# Nanobody against a Planctomycetia carboxypeptidase regulatory-like domain-containing protein

Target, carboxypeptidase regulatory-like domain-containing protein: MLRVPLVLCLLAAGCSGGPKLAEVEGVVKLNGKPLSGIQVEFWPEGSGPRSIGVTDEQGRFTLSSDDGKKKGAVVGKHKVVLKDVGVMGDKFLGRAGENVDMTKGQKPRIGGQYADPTKTPLTRDVTTGKCNIELDLKDP

Starting nanobody, numbered sequentially along the chain: QVQLVESGGGLVQPRGSLRLSCAASGFTLNVIASSWYRQAPGKEREMVSTIRYFDSRTNYSDSVKGRFTISRDNAKNTVYLHMNSLKPEDTAVYYCNALYAFGSPWGQGTQVTVSS

In silico complex, binder last:
């Protein structure tokens, strides 16, 4: 009943209020220890923009939409992609703003499956209200 | 959107000093690195210095090492370039750039002129 009527209510409106967003914070750990310099991407399984954050020195992140305009992530289920940007070496620092692979030749601290949206084993559910999400990874 | 505004440029005599500032405003979350670039008339824009936010690691072009220092103040969302021992070849428009997950905005630039 509730789902069917809601579908009918959304039908002809054509007006978009957009997906609802919720604030998301969290921490990334590797074997229980906080991990800095990790780009965290929340890819919604439903509609809406991706959300992205980068972990600080304490492994903590906050998400914002991938256009940088809104805090948080869309409410709903997400695949979580992690990319190790903390392995950028001197080549990156001297080549910022150039079109180069900034992680080339570096050994990521986390497994490669996390960086691929088709292979990541991570899913998280974003609910209304403020979410605090822990991502504790195992050794590759 | 993140907006970057440079300031602190001007006319200075050789062997003088200047401090450039790059203030970030707007939605400023999740910065990975900030950089200073410069462009002299008729030349390509070149990297001057870069700082990585999550560990404060720095890098400098060979032409400025030992004379310029990049630093940041996270509370003010501001990156600085402290320039010492200035030379006429340092004359350029200096640009601030910030790298974050989906964008790499530039400031408008500030002119530095070192008289000969």
């Amino acid at each position: 009943m509730l789902r069917v009527p809601l579908v009918l209510c959304l039908l002809a409106a054509g007006c978009s209020g957009g997906p609802k967003l919720a604030e998301v914070e969290g921490v990334v750990k590797l074997n229980g220890k906080p991990l800095s310099g990790i780009q965290v991407e929340f890819w919604p399984e439903g509609s809406g923009p991706r959300s992205i954050g980068v972990t600080d020195e304490q492994g903590r992140f906050t998400l914002s939409s991938d256009d940088g305009k809104k805090k948080g992530a869309v409410v709903g289920k997400h695949k979580v992609v992690l990319k190790d940007v903390g392995v950028m070496g001197d080549k990156f620092l001297g080549r910022a703003g150039e079109n180069v692979d900034m992680t080339k030749g570096q050994k990521p601290r986390i497994g490669g499956q996390y960086a691929d949206p088709t292979k990541t084993p991570l899913t998280r559910d974003v609910t209304t209200g403020k979410c605090n999400i822990e991502l504790d990874l195992k050794d590759p | 959107q993140v907006q970057l505004v440079e300031s602190g440029g001007g006319l200075v005599q050789p062997r003088g000093s200047l401090r450039l500032s790059c203030a970030a405003s707007g939605f400023t979350l999740n910065v990975i690195a900030s950089s200073w670039y410069r462009q002299a008339p008729g030349k390509e824009r070149e990297m001057v210095s870069t700082i990585r936010y999550f560990d404060s690691r720095t890098n400098y072009s060979d032409s400025v090492k030992g004379r310029f220092t990049i630093s940041r103040d996270n509370a003010k969302n501001t990156v600085y370039l402290h320039m010492n021992s200035l030379k006429p070849e340092d004359t350029a428009v200096y640009y601030c750039n910030a790298l974050y997950a989906f964008g790499s905005p530039w400031g408008q630039g500030t002119q530095v002129t070192v008289s000969s």

No binder on this page was ever made or assayed; the structures and the binding outcomes alike are computed predictions.

## CDR2, position 52

The first variant carried R52G. In the starting design, the baseline here, R52 sat in CDR2 and its side chain hydrogen-bonded to the backbone of the target's M88. Think of R52G as a large downgrade to predicted binding. The model could not place G52 with confidence, so no new contacts can be described. Glycine has no side chain to replace the arginine's hydrogen bond, which may be the reason. The starting design remained the baseline.

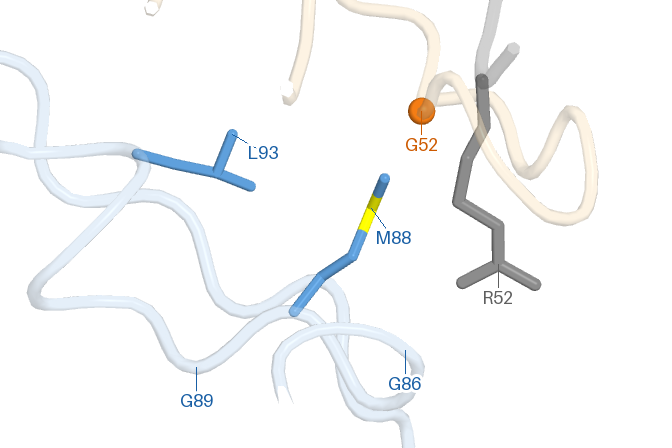
Close-up of R52G, with the old side chain in gray, the new one in orange and target residues G86, M88, G89 and L93 in blue. The close-ups each come from a single predicted structure, whose polar contacts are dashed; a bond that most other predictions lack is treated as absent in the text.

The next variant put histidine at the same place, R52H, again replacing the arginine that bonded to the backbone of M88. With R52H, the binder was predicted to rank below the baseline, which stayed unchanged. The histidine's position was too uncertain to assign contacts. It is polar but shorter than arginine, and probably could not fill the same role.

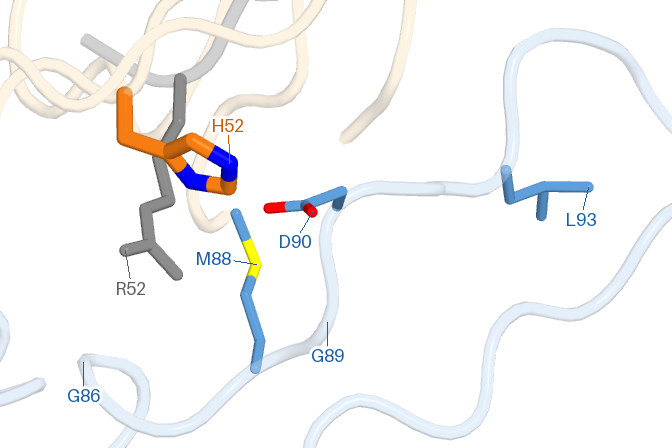
Close-up of R52H, with target residues G86, M88, G89, D90 and L93.

## CDR3, position 102, and a mixed CDR1–CDR2 variant

F102 lies in CDR3, where its ring rested against the target's D66. The replacement was F102I. Carrying F102I, the binder was probably weaker than the baseline, according to the prediction, and the edit was dropped. The pose was not reliable enough to say what I102 touched. Isoleucine is greasy but not aromatic, so the loss of the ring is a plausible cause.

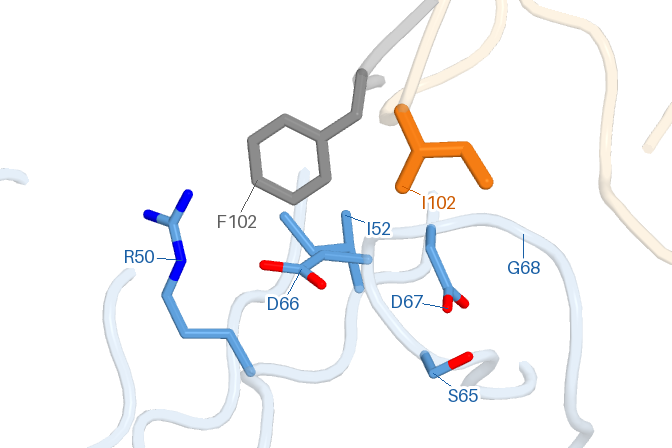
Close-up of F102I, the variant laid onto the earlier design's pose, with target residues R50, I52, S65, D66, D67 and G68.

One variant combined L29F in CDR1 with R52I and R57Q in CDR2. L29 had only grazed the target's T62, R52 held its hydrogen bond to the M88 backbone, and R57 had no lasting contact with the target. Predicted binding worsened with the three together, and none was carried forward. None of the new side chains could be placed confidently. Isoleucine cannot make arginine's side-chain hydrogen bond, which may have contributed, but the variant does not separate the three effects.

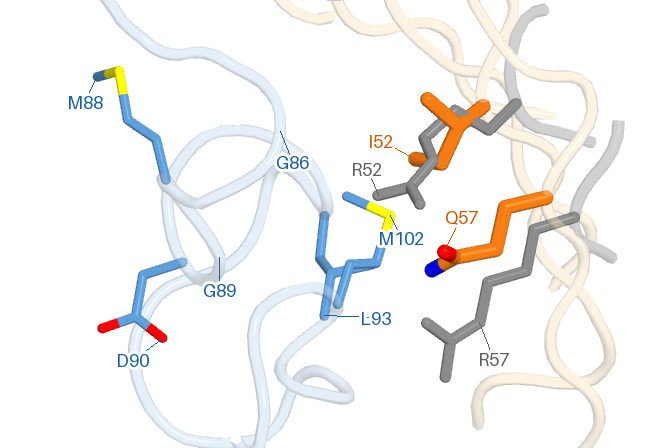
Close-up of R52I and R57Q, with target residues G86, M88, G89, D90, L93 and M102.

## CDR1, position 30, and CDR3 again

N30 in CDR1 used its side chain to hydrogen-bond to the backbone of the target's I52, V54 and T62, and it also lay against G53. The replacement was N30K. Following N30K, the modelled complex showed impaired binding, so N30 stayed in the baseline. No trustworthy contacts emerged for the lysine. A longer, charged side chain was probably a poor substitute for a compact polar one here.

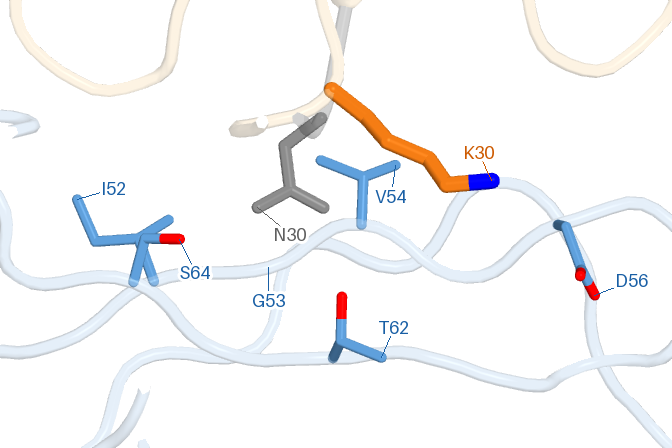
Close-up of N30K, with target residues I52, G53, V54, D56, T62 and S64.

Position 102 was then changed to proline, F102P, removing the same phenylalanine that rested on the target's D66. Think of F102P as a severe downgrade to predicted binding; the baseline kept F102. The model gave no dependable placement for P102. Like isoleucine, proline has no aromatic ring, which again may explain the loss.

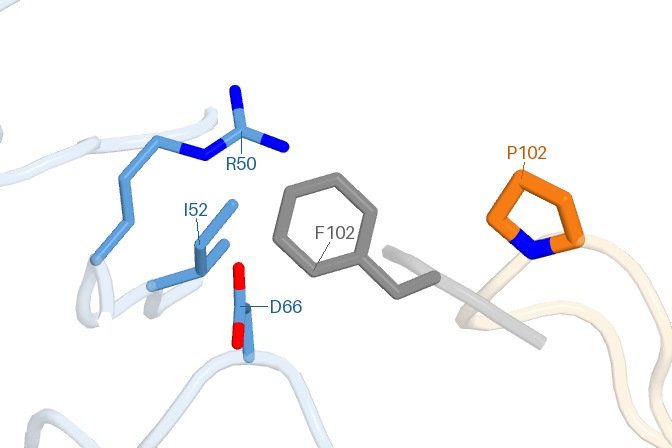
Close-up of F102P, the variant laid onto the earlier design's pose, with target residues R50, I52 and D66.

## The end of CDR2 and the start of CDR3

R57Q was next tried alone. R57, near the end of CDR2, made no lasting contact with the target in this baseline. With R57Q, the binder was predicted to rank alongside the baseline, and the arginine was retained. Q57 made no lasting contact either, so there was probably little to lose or gain.

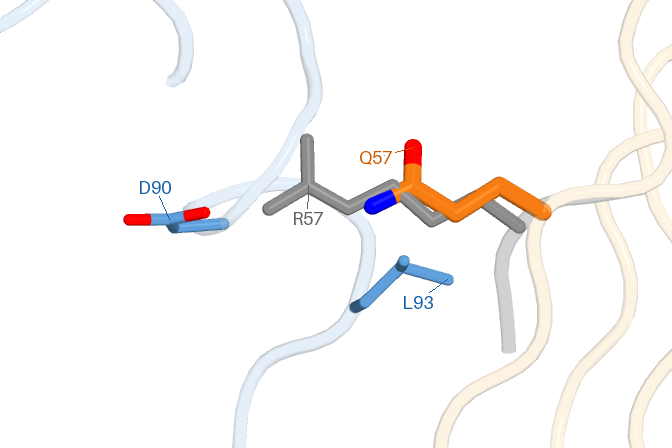
Close-up of R57Q, with target residues D90 and L93.

L99, at the start of CDR3, only brushed the target's F92 and M102. The replacement was L99R. Carrying L99R, the binder was probably stronger than the baseline, again by prediction, and L99R became part of the new baseline. R99 formed a salt bridge with the target's D90, while the binder's R52 came to rest on M102. The pairing of opposite charges is a likely contributor.

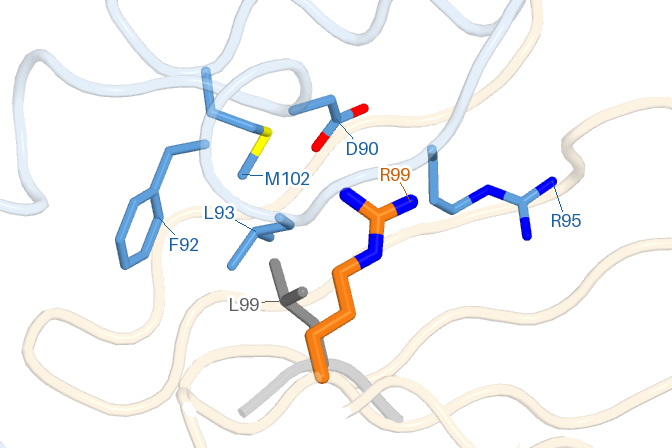
Close-up of L99R, with target residues D90, F92, L93, R95 and M102.

## Across the three loops

A further variant joined L29D, R57K and F102Y. In the L99R baseline, L29 lay against the target's K71. R57 hydrogen-bonded to the backbone of M102 and K104 and rested on M102, and F102 covered D67 and G68. Predicted binding held at about the same level, and none of the three was kept. D29 hydrogen-bonded to T62, K57 kept its contacts with M102 but not K104, and Y102 lay on S64 and G68. Meanwhile, N30 lost hydrogen bonds to the I52 backbone and to S64. Gains and losses may have offset each other, but the individual effects cannot be separated.

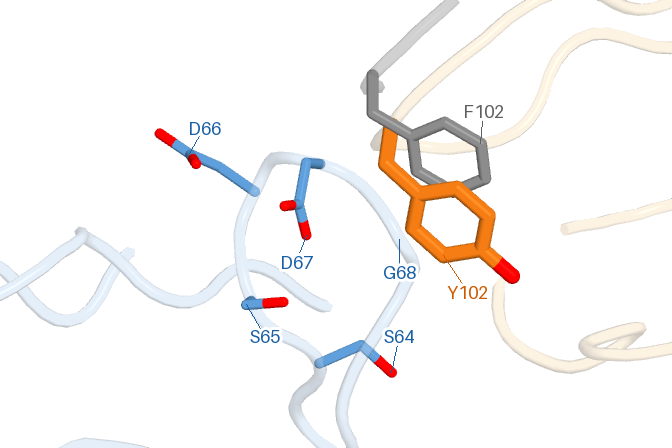
Close-up of F102Y, with target residues S64, S65, D66, D67 and G68.

F54 in CDR2 sat against the target's S36, G37, V85 and G86. The replacement was F54L. Following F54L, the complex showed strongly impaired predicted binding, and F54 was retained. The leucine had no confidently predicted position. It is hydrophobic too, but smaller and without a ring, so it probably filled this site less well.

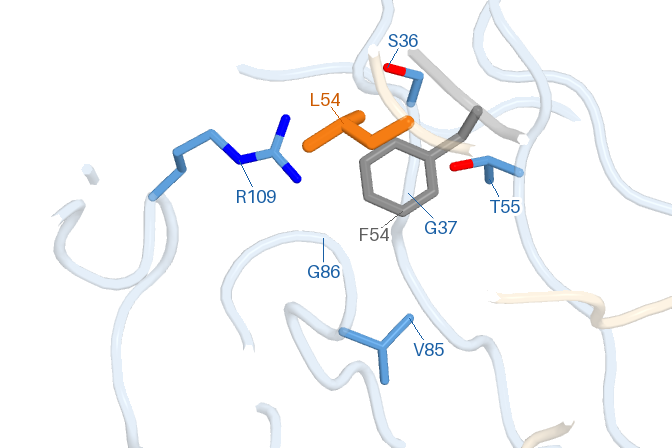
Close-up of F54L, with target residues S36, G37, T55, V85, G86 and R109.

## CDR3, position 101, and CDR2 revisited

A101, beside the aromatic position in CDR3, rested on the target's I52. The replacement was A101P. Think of A101P as an upgrade to predicted binding; it joined L99R in the baseline. P101 still rested on I52, yet the salt bridge between the binder's R99 and the target's D90 was no longer present. The listed contacts do not explain the improvement.

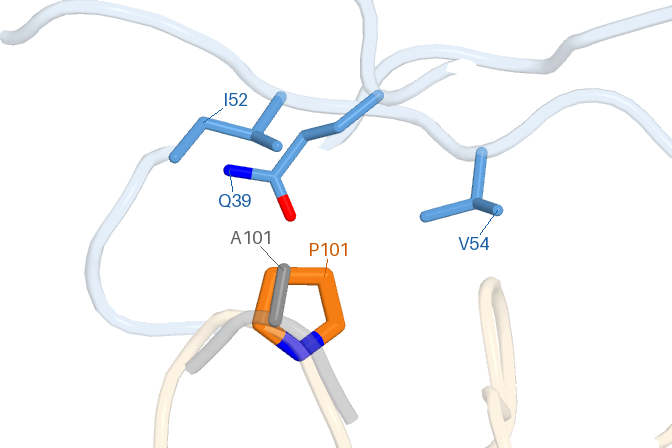
Close-up of A101P, with target residues Q39, I52 and V54.

R52H was then tried again, this time on the baseline with L99R and A101P. Here R52 made only slight contact with the target's G86 and Q106. With R52H, the binder was predicted to rank far below the baseline, so arginine remained. H52 had no lasting target contact, although N30 now touched V54 and P101 touched Q39. These small changes do not account for so large a loss.

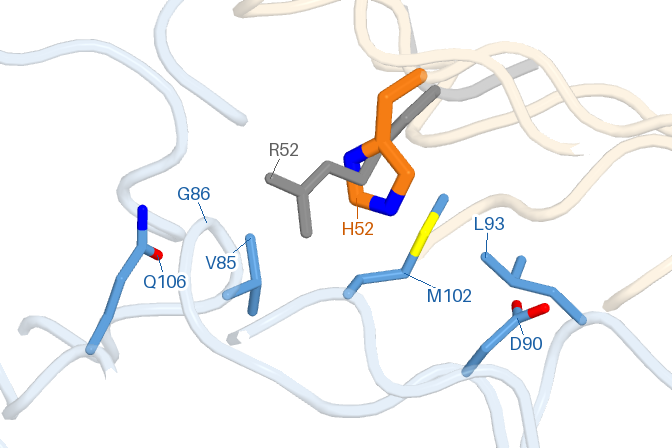
Close-up of R52H, with target residues V85, G86, D90, L93, M102 and Q106.

## CDR1 and the aromatic position of CDR3

The next variant combined F27L and L29D in CDR1 with F102Y in CDR3. F27 had covered the target's S64, G68 and K69 to K71, L29 had lain on K71, and F102 had rested on D67 and G68. Carrying all three, the binder was probably stronger than the baseline, as far as the prediction goes, and all three were carried forward. L27 kept its contacts except the one with S64. D29 hydrogen-bonded to T62 and formed a salt bridge with K71, and Y102 lay on S64, D66 and G68. Q1 also reached K69, and P101 reached V54, while N30 again lost its bonds to the I52 backbone and to S64. The opposite charges of D29 and K71 may have helped, but no variant isolated any of the three.

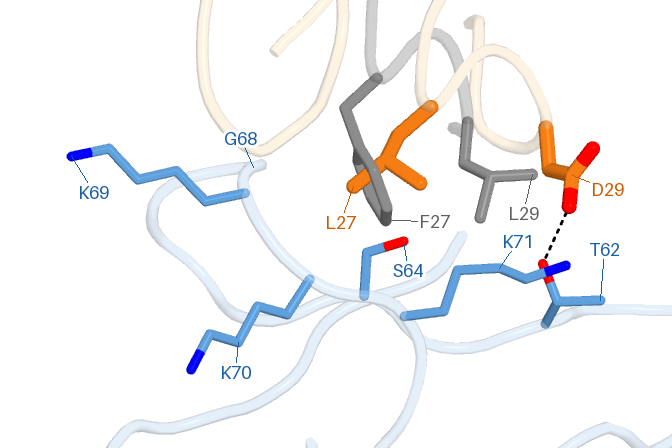
Close-up of F27L and L29D, with target residues T62, S64, G68, K69, K70 and K71.

R52I was then tested by itself. In the updated baseline, the R52 side chain hydrogen-bonded to the backbone of the target's M102 and to Q106. Predicted binding worsened sharply with R52I, and arginine was kept. I52 still rested on M102 but made neither hydrogen bond. Contacts from Q1 to K69, from M47 to V100 and from R99 to the K91 backbone also disappeared. The likely reason is that isoleucine's nonpolar side chain cannot hydrogen-bond.

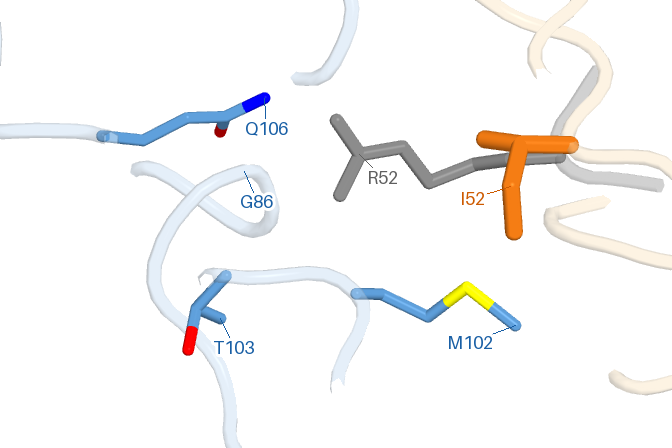
Close-up of R52I, with target residues G86, M102, T103 and Q106.

The last variant was Y102R, replacing the tyrosine that rested on the target's S64, D66 and G68. Following Y102R, the complex showed impaired predicted binding, and Y102 stayed. R102 formed a salt bridge with D66, bonded to its backbone and also touched D67. R99 regained its salt bridge with D90 but lost its contacts with K91 and F92. N30 gained contact with V54, and R57 with the T103 backbone. Losing the aromatic ring may have cost more than the added charge pairs returned.

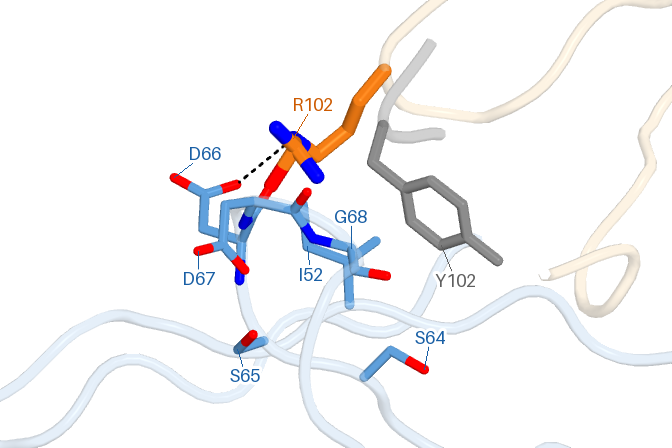
Close-up of Y102R, with target residues I52, S64, S65, D66, D67 and G68.

## The assembled interface

The best design carried F27L, L29D, L99R, A101P and F102Y, and was predicted to bind far better than the starting nanobody.

Final nanobody: QVQLVESGGGLVQPRGSLRLSCAASGLTDNVIASSWYRQAPGKEREMVSTIRYFDSRTNYSDSVKGRFTISRDNAKNTVYLHMNSLKPEDTAVYYCNARYPYGSPWGQGTQVTVSS

Its interface was modelled with confidence. R99 hydrogen-bonded to the backbone of the target's K91 and F92. Framework residue R72 formed a salt bridge with E57, and Y37 bonded to the backbone of R95. One possible weak point was D62, which sat close to the like-charged E98.

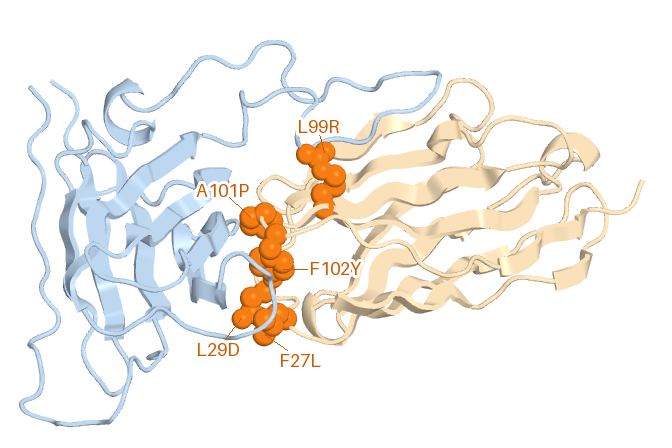
The whole final complex, with the target in pale blue, the binder in pale orange and the side chains that differ from the start shown as orange spheres.

## What this target wants from a binder

The predictions favor arginine at position 52 most consistently: glycine, histidine and isoleucine all fell short there, and histidine and isoleucine did so on more than one baseline. They also favor phenylalanine at 54, against S36, G37, V85 and G86, and a compact polar asparagine at 30, near backbone it can bond to. Each of those two rests on a single replacement.

At 102, an aromatic side chain is favored over isoleucine, proline or arginine. Tyrosine was tried only alongside other edits, so its advantage over phenylalanine is unproven. Arginine at 99 and proline at 101 each helped alone in prediction. Position 57 looked tolerant, though glutamine was tested there only when the arginine had no lasting contact.

Near K69 to K71, leucine at 27 and an acid at 29 belong to a favorable combination, with their separate shares unknown. The predictions advise against trimming R52 or F54, putting a long charged side chain at 30, or giving up the ring at 102 for a salt bridge.